The target is a CopG family transcriptional regulator from Rhizobium.

Target sequence: MLQSLISLDDREINLVTDAVQHWCSENKLDIDSVEGRRAITIAVDLVQTNTAPEQLLAELSQQMNQR

Starting antibody Fv, with heavy (HC) and light (LC) chains each numbered sequentially: VH: QVQLVQSGAEVKKPGSSVKVSCKASGGTFRNYIIHWVRQAPGQGLEWMGGIFPRLGVADYNQRFKGRVTITADESTSTAYMELSSLRSEDTAVYYCARADLSSDENGIFAYWGQGTLVTVSS VL: DIVMTQTPLSLSVTPGQPASISCRSSQSPDNPGLSKFLHWYLQKPGQSPQLLIYFISNRFSGVPDRFSGSGSGTDFTLKISRVEAEDVGVYYCMQPSEDPTTFGQGTKLEIK

Computed backbone of the complex, before any changes:
Amino acid sequence: MLQSLISLDDREINLVTDAVQHWCSENKLDIDSVEGRRAITIAVDLVQTNTAPEQLLAELSQQMNQR
Amino acid sequence: QVQLVQSGAEVKKPGSSVKVSCKASGGTFRNYIIHWVRQAPGQGLEWMGGIFPRLGVADYNQRFKGRVTITADESTSTAYMELSSLRSEDTAVYYCARADLSSDENGIFAYWGQGTLVTVSS
Amino acid sequence: DIVMTQTPLSLSVTPGQPASISCRSSQSPDNPGLSKFLHWYLQKPGQSPQLLIYFISNRFSGVPDRFSGSGSGTDFTLKISRVEAEDVGVYYCMQPSEDPTTFGQGTKLEIK
């Protein structure tokens, strides 16, 4: 999990952290939970595949629900 | 200029716990992974784990089987490593380490604390 | 775990002579689309480790140009073109790309 963070720049880190914090808050989950860690991994992938910032939380939610 | 200052040496009994601190100064604490590495006397370096302070998420070397807990406090720019159920073989110098102020790479241990000797004896 | 194997484990060198340290990984420590993640550290007697070389071959700030790194795949090498007294210590290779991060067992360099 920490390995996925090592390639992000400051802007990308901010996008990932904001989206994951929002998603975990909405779902009443700790970020350091199994689901929170999976959300981090998905958010990193979404940012690195050029998901528009305004769509990031919605796309994260959709992919988290596909499980 | 990044500095990592660790808490002082400790002597512990088997079965107890130790909590070592690592205070960072210079640069933005929350955006850098703090790594913990230990070195037993006359031995090599062993990675214990790390934490990303902004999210409070830690990863651990499974060799420690859940005995290690790594936390961070952004308000004091301090990371902590707690090792529980201490044994004599846990006698070692414990280091914290961090990447340069560049955002390029959190896996490059550019800055190291001075080390904290933990001695476990009966 | 990726095992990092260093050879030799101990090296005694006359000042001014070259030195070479080998590091072999049990599998390639890379991530798709990223640079090879292989770094070198020196621990001088009584000191904390210090970064020498990152990403196989890049010298860290302040590291003399007599230090060079090379390698690919699973085989990596640190070279010192002319050993000086200040180079004494233990050299470690490290891979941080696969969990857990692992170090080589170290190579002690001494002056004879």

Every structure and outcome here comes from computational prediction, with nothing measured in a laboratory.

Step 1. HC Asp59 forms a salt bridge with target Arg37 and hydrogen bonds to the backbone of target Met1 and Leu2, while LC Asp99 grazes target Gln3. What follows from HC p.Asp59Ile with LC p.Asp99His?

Prediction: The pair is computed to be strongly unfavorable, and the starting design remains the incumbent, or best so far. No reliable binding pose emerges, plausibly because isoleucine cannot replace the charge and hydrogen bonds of HC Asp59.

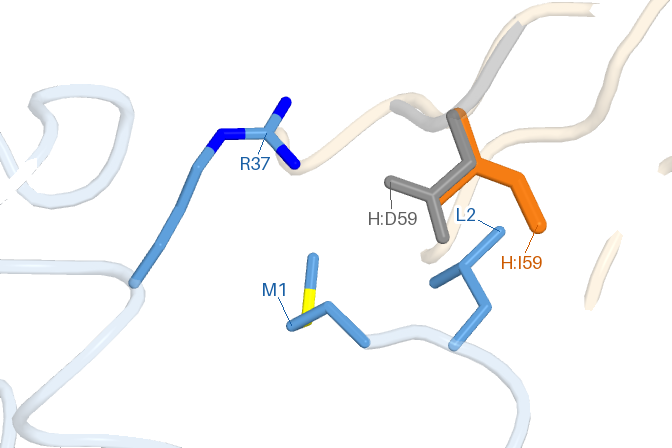
HC p.Asp59Ile is overlaid on the earlier pose, with the old side chain gray, the new one orange, and target Met1, Leu2 and Arg37 blue. The close-ups each come from a single predicted structure, whose polar contacts are dashed; the text counts only contacts that most of the models share.

Step 2. HC Arg54 hydrogen bonds to target Asn14 and Thr17, and LC Ser97 brushes target Gln3. How do HC p.Arg54Tyr and LC p.Ser97Gln fare?

Prediction: The modelled interface improves greatly, and both changes carry forward. HC Tyr54 rests against target Thr17 and Gln21, LC Gln97 makes only faint contact, and HC Asn31 gains a hydrogen bond to target Asn14. The ring may suit this helix face, though neither change is tested alone.

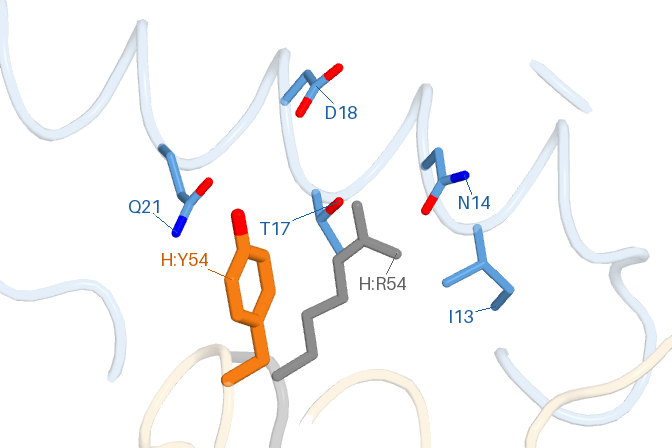
HC p.Arg54Tyr is shown with target Asn14, Thr17 and Gln21.

Step 3. HC Tyr54 and Leu55 cover target Thr17 and Gln21, HC Asp59 holds target Met1, Leu2 and Arg37, and HC Ser103 meets target Asp9. What happens with HC p.Tyr54Arg, p.Leu55Asn, p.Asp59Asn and p.Ser103Tyr?

Prediction: The variant comes out far behind the incumbent and cannot be placed confidently on the target. Losing nonpolar packing and a salt bridge together is one possible cause.

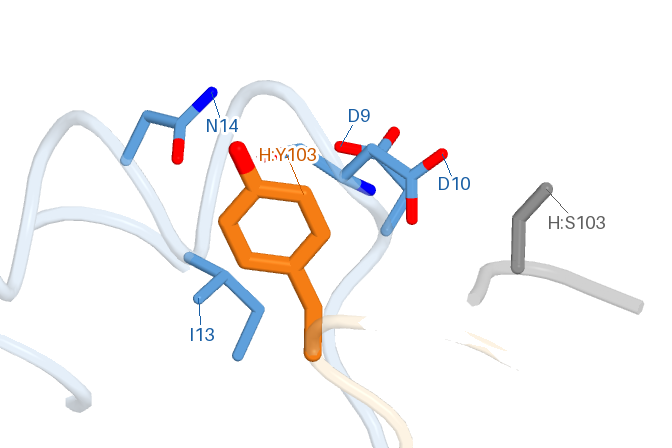
HC p.Ser103Tyr is overlaid on the earlier pose near target Asp9, Asp10, Ile13 and Asn14.

Step 4. HC Arg30 just reaches target Asn14, and LC Pro96 sits against target Ile6. What do HC p.Arg30Ser and LC p.Pro96Val do?

Prediction: They are expected to hurt. HC Ser30 has no stable contact, LC Val96 only skims target Gln3 and Ile6, and HC Val57 loses target Leu2. Proline's rigid ring may help shape its loop against the target.

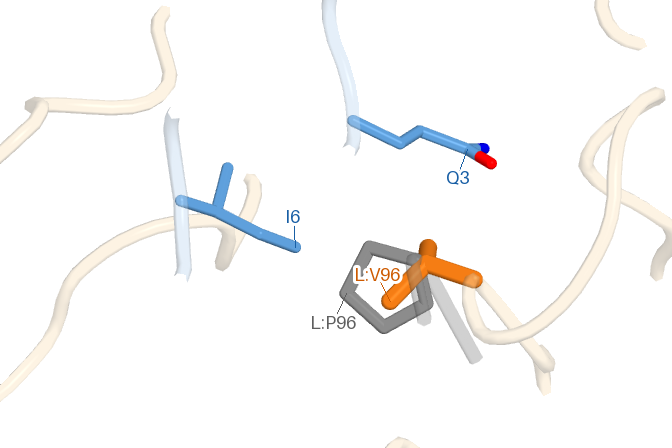
LC p.Pro96Val appears beside target Gln3 and Ile6.

Step 5. HC Ile34 has no lasting target contact, whereas HC Leu101 nestles among target Leu5, Ile6 and Ile13. What is the effect of HC p.Ile34Tyr with HC p.Leu101Phe?

Prediction: Binding is predicted to weaken sharply, with no dependable pose. Phenylalanine may crowd the hydrophobic patch, or tyrosine may disturb the antibody's own packing.

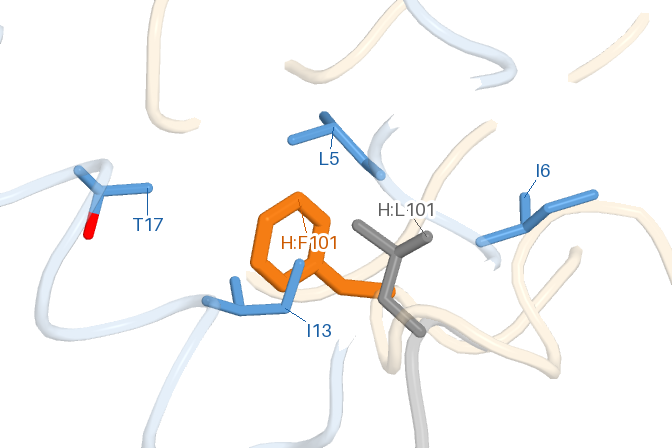
HC p.Leu101Phe is superimposed on the earlier pose among target Leu5, Ile6, Ile13 and Thr17.

Step 6. With HC Leu101 on that same patch and HC Ser103 against target Asp9, how do HC p.Leu101Gly and p.Ser103Gln compare with the incumbent?

Prediction: They are computed to be highly unfavorable, leaving the pose uncertain. Glycine removes the side chain altogether. Taken with step 5, this suggests that the patch suits something of leucine's size, although both variants carry a second change.

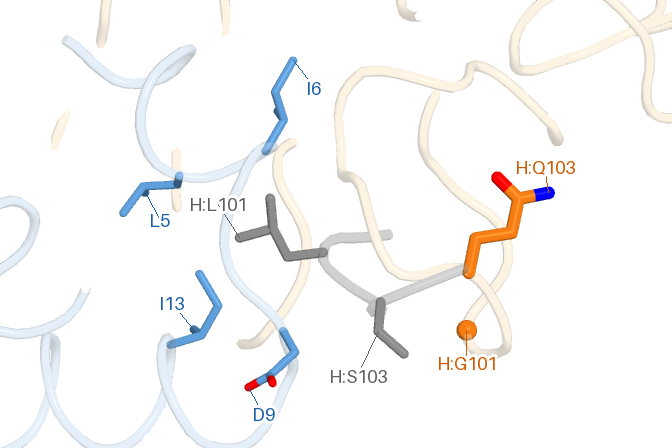
HC p.Leu101Gly and p.Ser103Gln are overlaid on the earlier pose with target Leu5, Ile6, Asp9 and Ile13.

Step 7. HC Ser102 lightly touches target Asp10, as LC Gln97 does target Gln3 and Ile6. What comes of HC p.Ser102Gly with LC p.Gln97Ser?

Prediction: This pair comes out ahead and gives the new incumbent. HC Gly102 lies loosely along target Leu8, Asp9, Asp10 and Ile13, while the restored LC Ser97 grazes target Gln3. Some packing is lost elsewhere, so contacts do not readily explain the gain. Glycine may let the loop settle more comfortably.

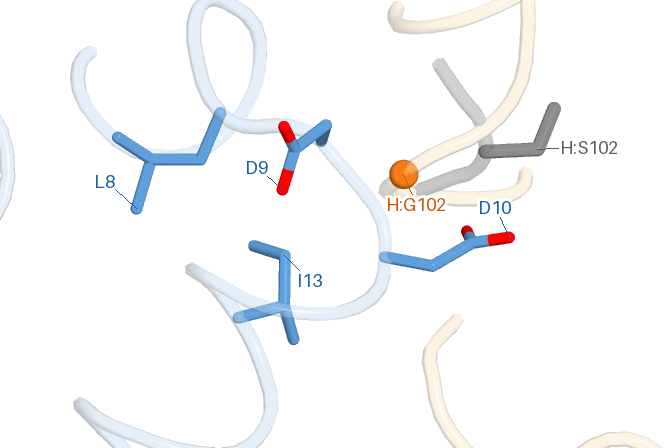
HC p.Ser102Gly is drawn with target Leu8, Asp9, Asp10 and Ile13.

Step 8. HC Ile51 brushes target Leu2, the HC Ala58 backbone hydrogen bonds to target Arg37, HC Gly102 skirts the loop around target Asp9, and LC Asp99 bonds to the target Met1 backbone. What about HC p.Ile51Met, p.Ala58Leu and p.Gly102Asn with LC p.Asp99Glu?

Prediction: The modelled interface deteriorates severely. No trustworthy pose remains, so contacts cannot show which change is responsible.

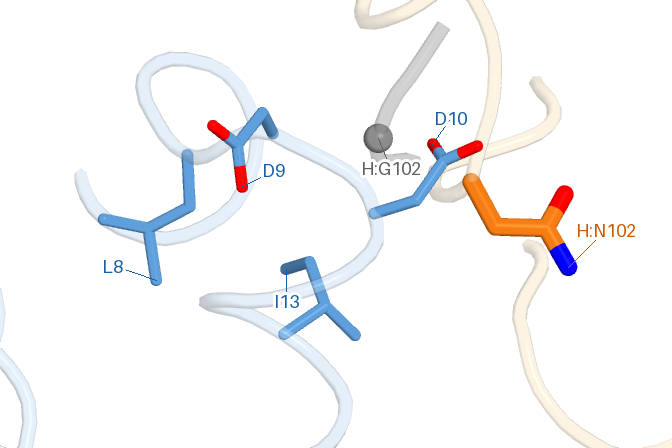
HC p.Gly102Asn is shown near target Leu8, Asp9, Asp10 and Ile13.

Step 9. HC Tyr54 lies on target Thr17 and Gln21, and LC Asp99 hydrogen bonds to the target Met1 backbone. Where do HC p.Tyr54Lys and LC p.Asp99Leu lead?

Prediction: Together they are expected to hurt badly. HC Lys54 keeps only target Thr17, while LC Leu99 contacts target Leu2, Gln3 and Ile6. HC Arg30 loses a hydrogen bond to target Asn14, and HC Val57 leaves target Ile31 and Asp32. These losses may outweigh the leucine's new packing.

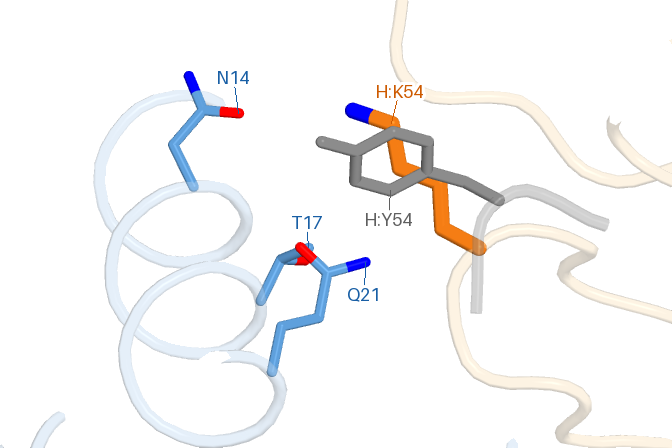
HC p.Tyr54Lys appears with target Asn14, Thr17 and Gln21.

Step 10. HC Tyr54 and LC Asp99 start from those same contacts, and neither HC Asp104 nor HC Ile108 steadily touches the target. What if HC p.Tyr54Lys and LC p.Asp99Leu come with HC p.Asp104Glu and p.Ile108Thr?

Prediction: The set is predicted to strengthen binding, and all four changes enter the incumbent. HC Lys54 now hydrogen bonds to target Asn14 and Thr17, with a backbone bond to target Gln21, and LC Leu99 rests on target Gln3. Only HC Glu104 and Thr108 separate this variant from step 9, yet neither makes steady target contact. One or both probably act indirectly, perhaps through loop shape.

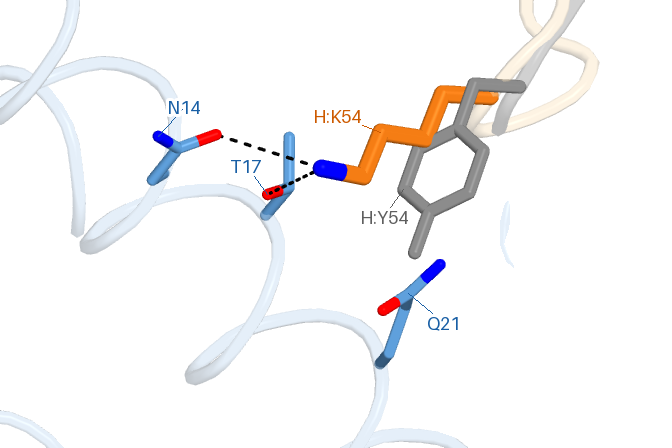
HC p.Tyr54Lys is viewed alongside target Asn14, Thr17 and Gln21.

Step 11. LC Phe37 leans on target Ile6, and LC Leu99 on target Gln3. What results from LC p.Phe37Tyr and p.Leu99Asp?

Prediction: The variant comes out about level, so the incumbent stays. LC Tyr37 keeps the packing and adds a hydrogen bond to the target Ile6 backbone, while LC Asp99 scarcely reaches target Gln3. The effects may cancel, or both may be small.

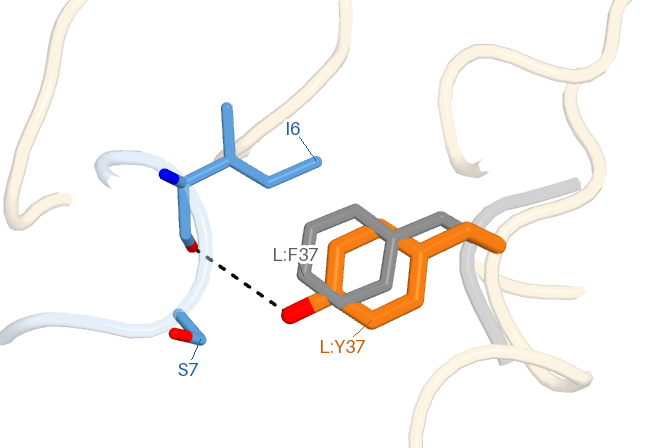
LC p.Phe37Tyr is shown beside target Ile6 and Ser7.

Step 12. HC Gly50 grazes target Leu2, HC Leu55 contacts target Thr17, Gln21, Ile31 and Ile40, and LC Leu34 and Phe37 meet target Ser7 and Ile6, respectively. How do HC p.Gly50Glu and p.Leu55Gln fare with LC p.Leu34Ala and p.Phe37Leu?

Prediction: The combination is computed to be unfavorable. HC Glu50 and Gln55 hydrogen bond to the target backbone, and LC Leu37 retains target Ile6. However, HC Gln55 gives up target Gln21 and Ile40, LC Ala34 loses contact, and HC Asp59 releases target Leu2. The new bonds apparently fail to repay those losses.

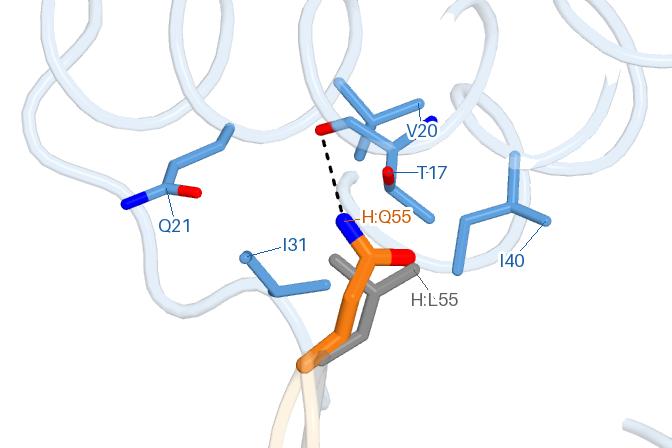
HC p.Leu55Gln is drawn among target Thr17, Gln21, Ile31 and Ile40.

Step 13. HC Phe52 spans target Leu5 and Thr17, and LC Pro96 abuts target Ile6. What happens under HC p.Phe52Val and LC p.Pro96Ala?

Prediction: A large weakening of binding is expected. HC Val52 hardly reaches target Leu2 and Leu5, LC Ala96 trades its packing for a backbone bond to target Gln3, and HC Leu55 loses target Gln21 and Ile40. The smaller side chains probably leave the interface underfilled.

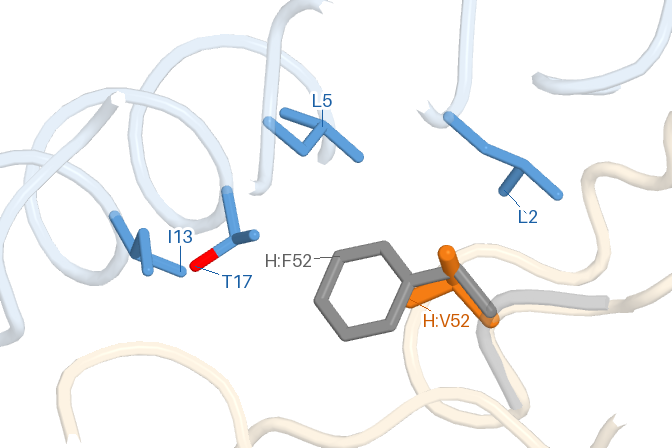
HC p.Phe52Val appears with target Leu2, Leu5, Ile13 and Thr17.

Step 14. HC Val57 touches target Met1, Ile31 and Asp32, while HC Gly102 skims target Leu8, Asp9 and Asp10. What do HC p.Val57Thr and p.Gly102Leu bring?

Prediction: They fall far behind the incumbent. HC Thr57 keeps those neighbors and adds target Ile40, and HC Leu102 only brushes target Asp10. Contacts explain little here, though a partly buried hydroxyl or a strained loop could be costly.

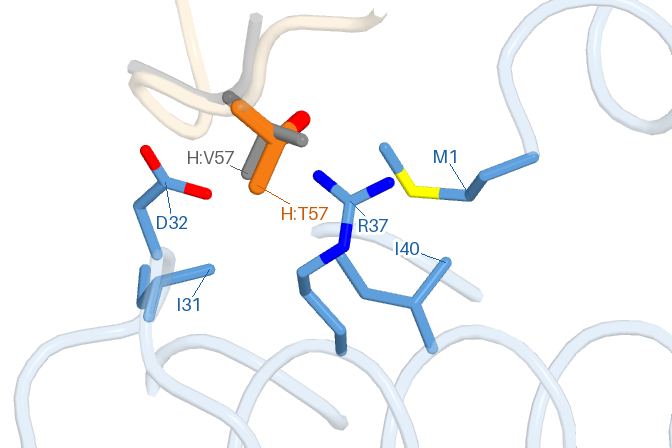
HC p.Val57Thr is shown among target Met1, Ile31, Asp32 and Ile40.

Step 15. HC Gly102 again lies beside target Leu8, Asp9 and Asp10, and LC Leu34 rests on target Ser7. How does the design respond to HC p.Gly102Asp and LC p.Leu34Phe?

Prediction: Expected binding is essentially unchanged, and neither change is kept. HC Asp102 presses against target Asp9 and Asp10 and hydrogen bonds to the latter's backbone, while LC Phe34 shifts to target Ile6. Repulsion between HC Asp102 and target Asp10 may offset the added contact.

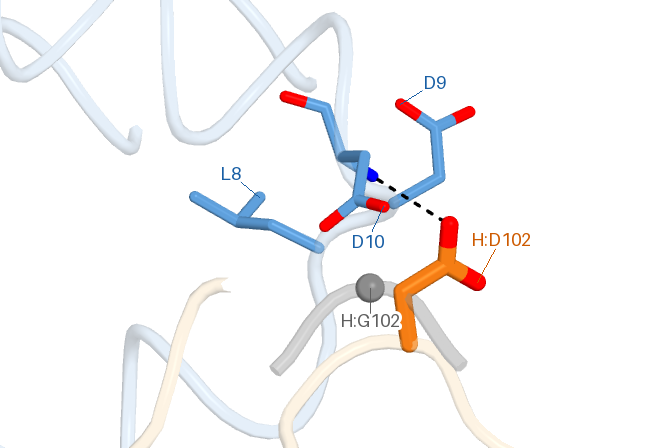
HC p.Gly102Asp is drawn next to target Leu8, Asp9 and Asp10.

Step 16. HC Gly50 brushes target Leu2, HC Lys54 bonds to target Asn14, Thr17 and Gln21, HC Val57 contacts target Met1, Ile31 and Asp32, and LC Leu34 meets target Ser7. What follows from HC p.Gly50Phe, p.Lys54Gln and p.Val57Tyr with LC p.Leu34Asn?

Prediction: The modelled interface deteriorates greatly. HC Phe50 reaches target Leu2 and HC Tyr57 hydrogen bonds to target Arg37, but HC Gln54 lacks the lysine's bonds, LC Asn34 disengages, and HC Asp59 loses its bond to target Met1. The added rings may displace neighboring contacts.

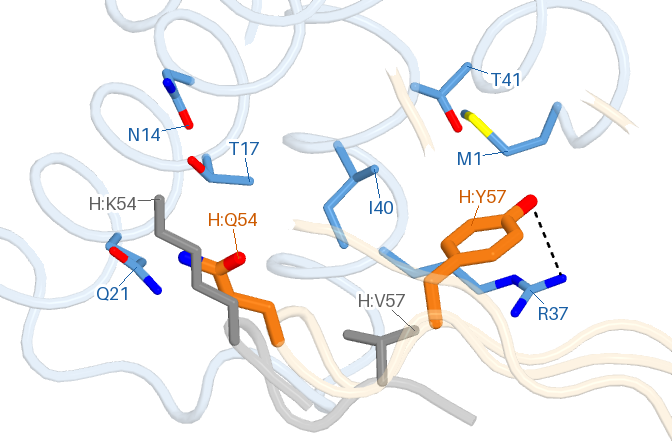
HC p.Val57Tyr and p.Lys54Gln appear with target Met1, Asn14, Thr17, Gln21, Arg37 and Ile40.

The best design overall is that of step 10, which comes out far ahead of the start and has a confidently predicted interface. It differs from the start by HC p.Arg54Lys, p.Ser102Gly, p.Asp104Glu and p.Ile108Thr, plus LC p.Asp99Leu.

Its sequence: VH: QVQLVQSGAEVKKPGSSVKVSCKASGGTFRNYIIHWVRQAPGQGLEWMGGIFPKLGVADYNQRFKGRVTITADESTSTAYMELSSLRSEDTAVYYCARADLGSEENGTFAYWGQGTLVTVSS VL: DIVMTQTPLSLSVTPGQPASISCRSSQSPDNPGLSKFLHWYLQKPGQSPQLLIYFISNRFSGVPDRFSGSGSGTDFTLKISRVEAEDVGVYYCMQPSELPTTFGQGTKLEIK

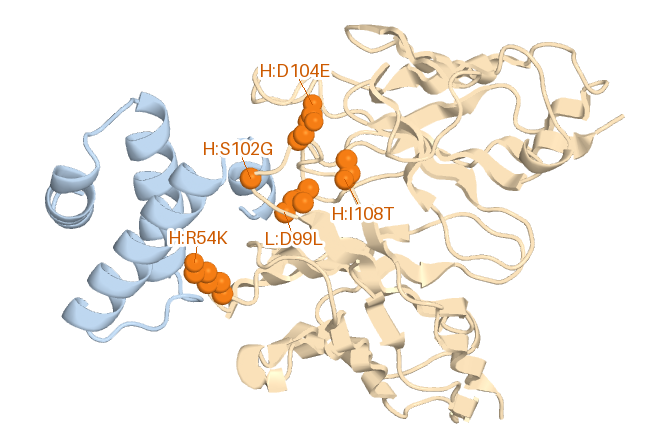
The whole final complex shows the target in pale blue and the binder in pale orange, with side chains that differ from the start as orange spheres.

The predictions favor well-fitted nonpolar side chains over the target's N-terminal helix: HC Ile33 on target Leu2, aromatic HC Phe52 on target Leu5, and HC Leu101 with LC Phe37 and Pro96 around target Ile6. HC Leu55 and Val57 extend that cover to target Ile31, and LC Leu34 to target Ser7.

They also favor polar anchors, with HC Asp59 pairing with target Arg37 and the N-terminal backbone, and HC Asn31 bonding to target Asn14. Beside target Thr17, HC position 54 accommodates tyrosine, or lysine when HC Glu104 and Thr108 accompany it. Glycine suits HC position 102, where aspartate also appears tolerable.

Because every change came with others, the cautions are inferences: avoid removing the charge of HC Asp59, shrinking HC Phe52, resizing HC Leu101, replacing LC Pro96, or making HC Leu55 and Val57 more polar.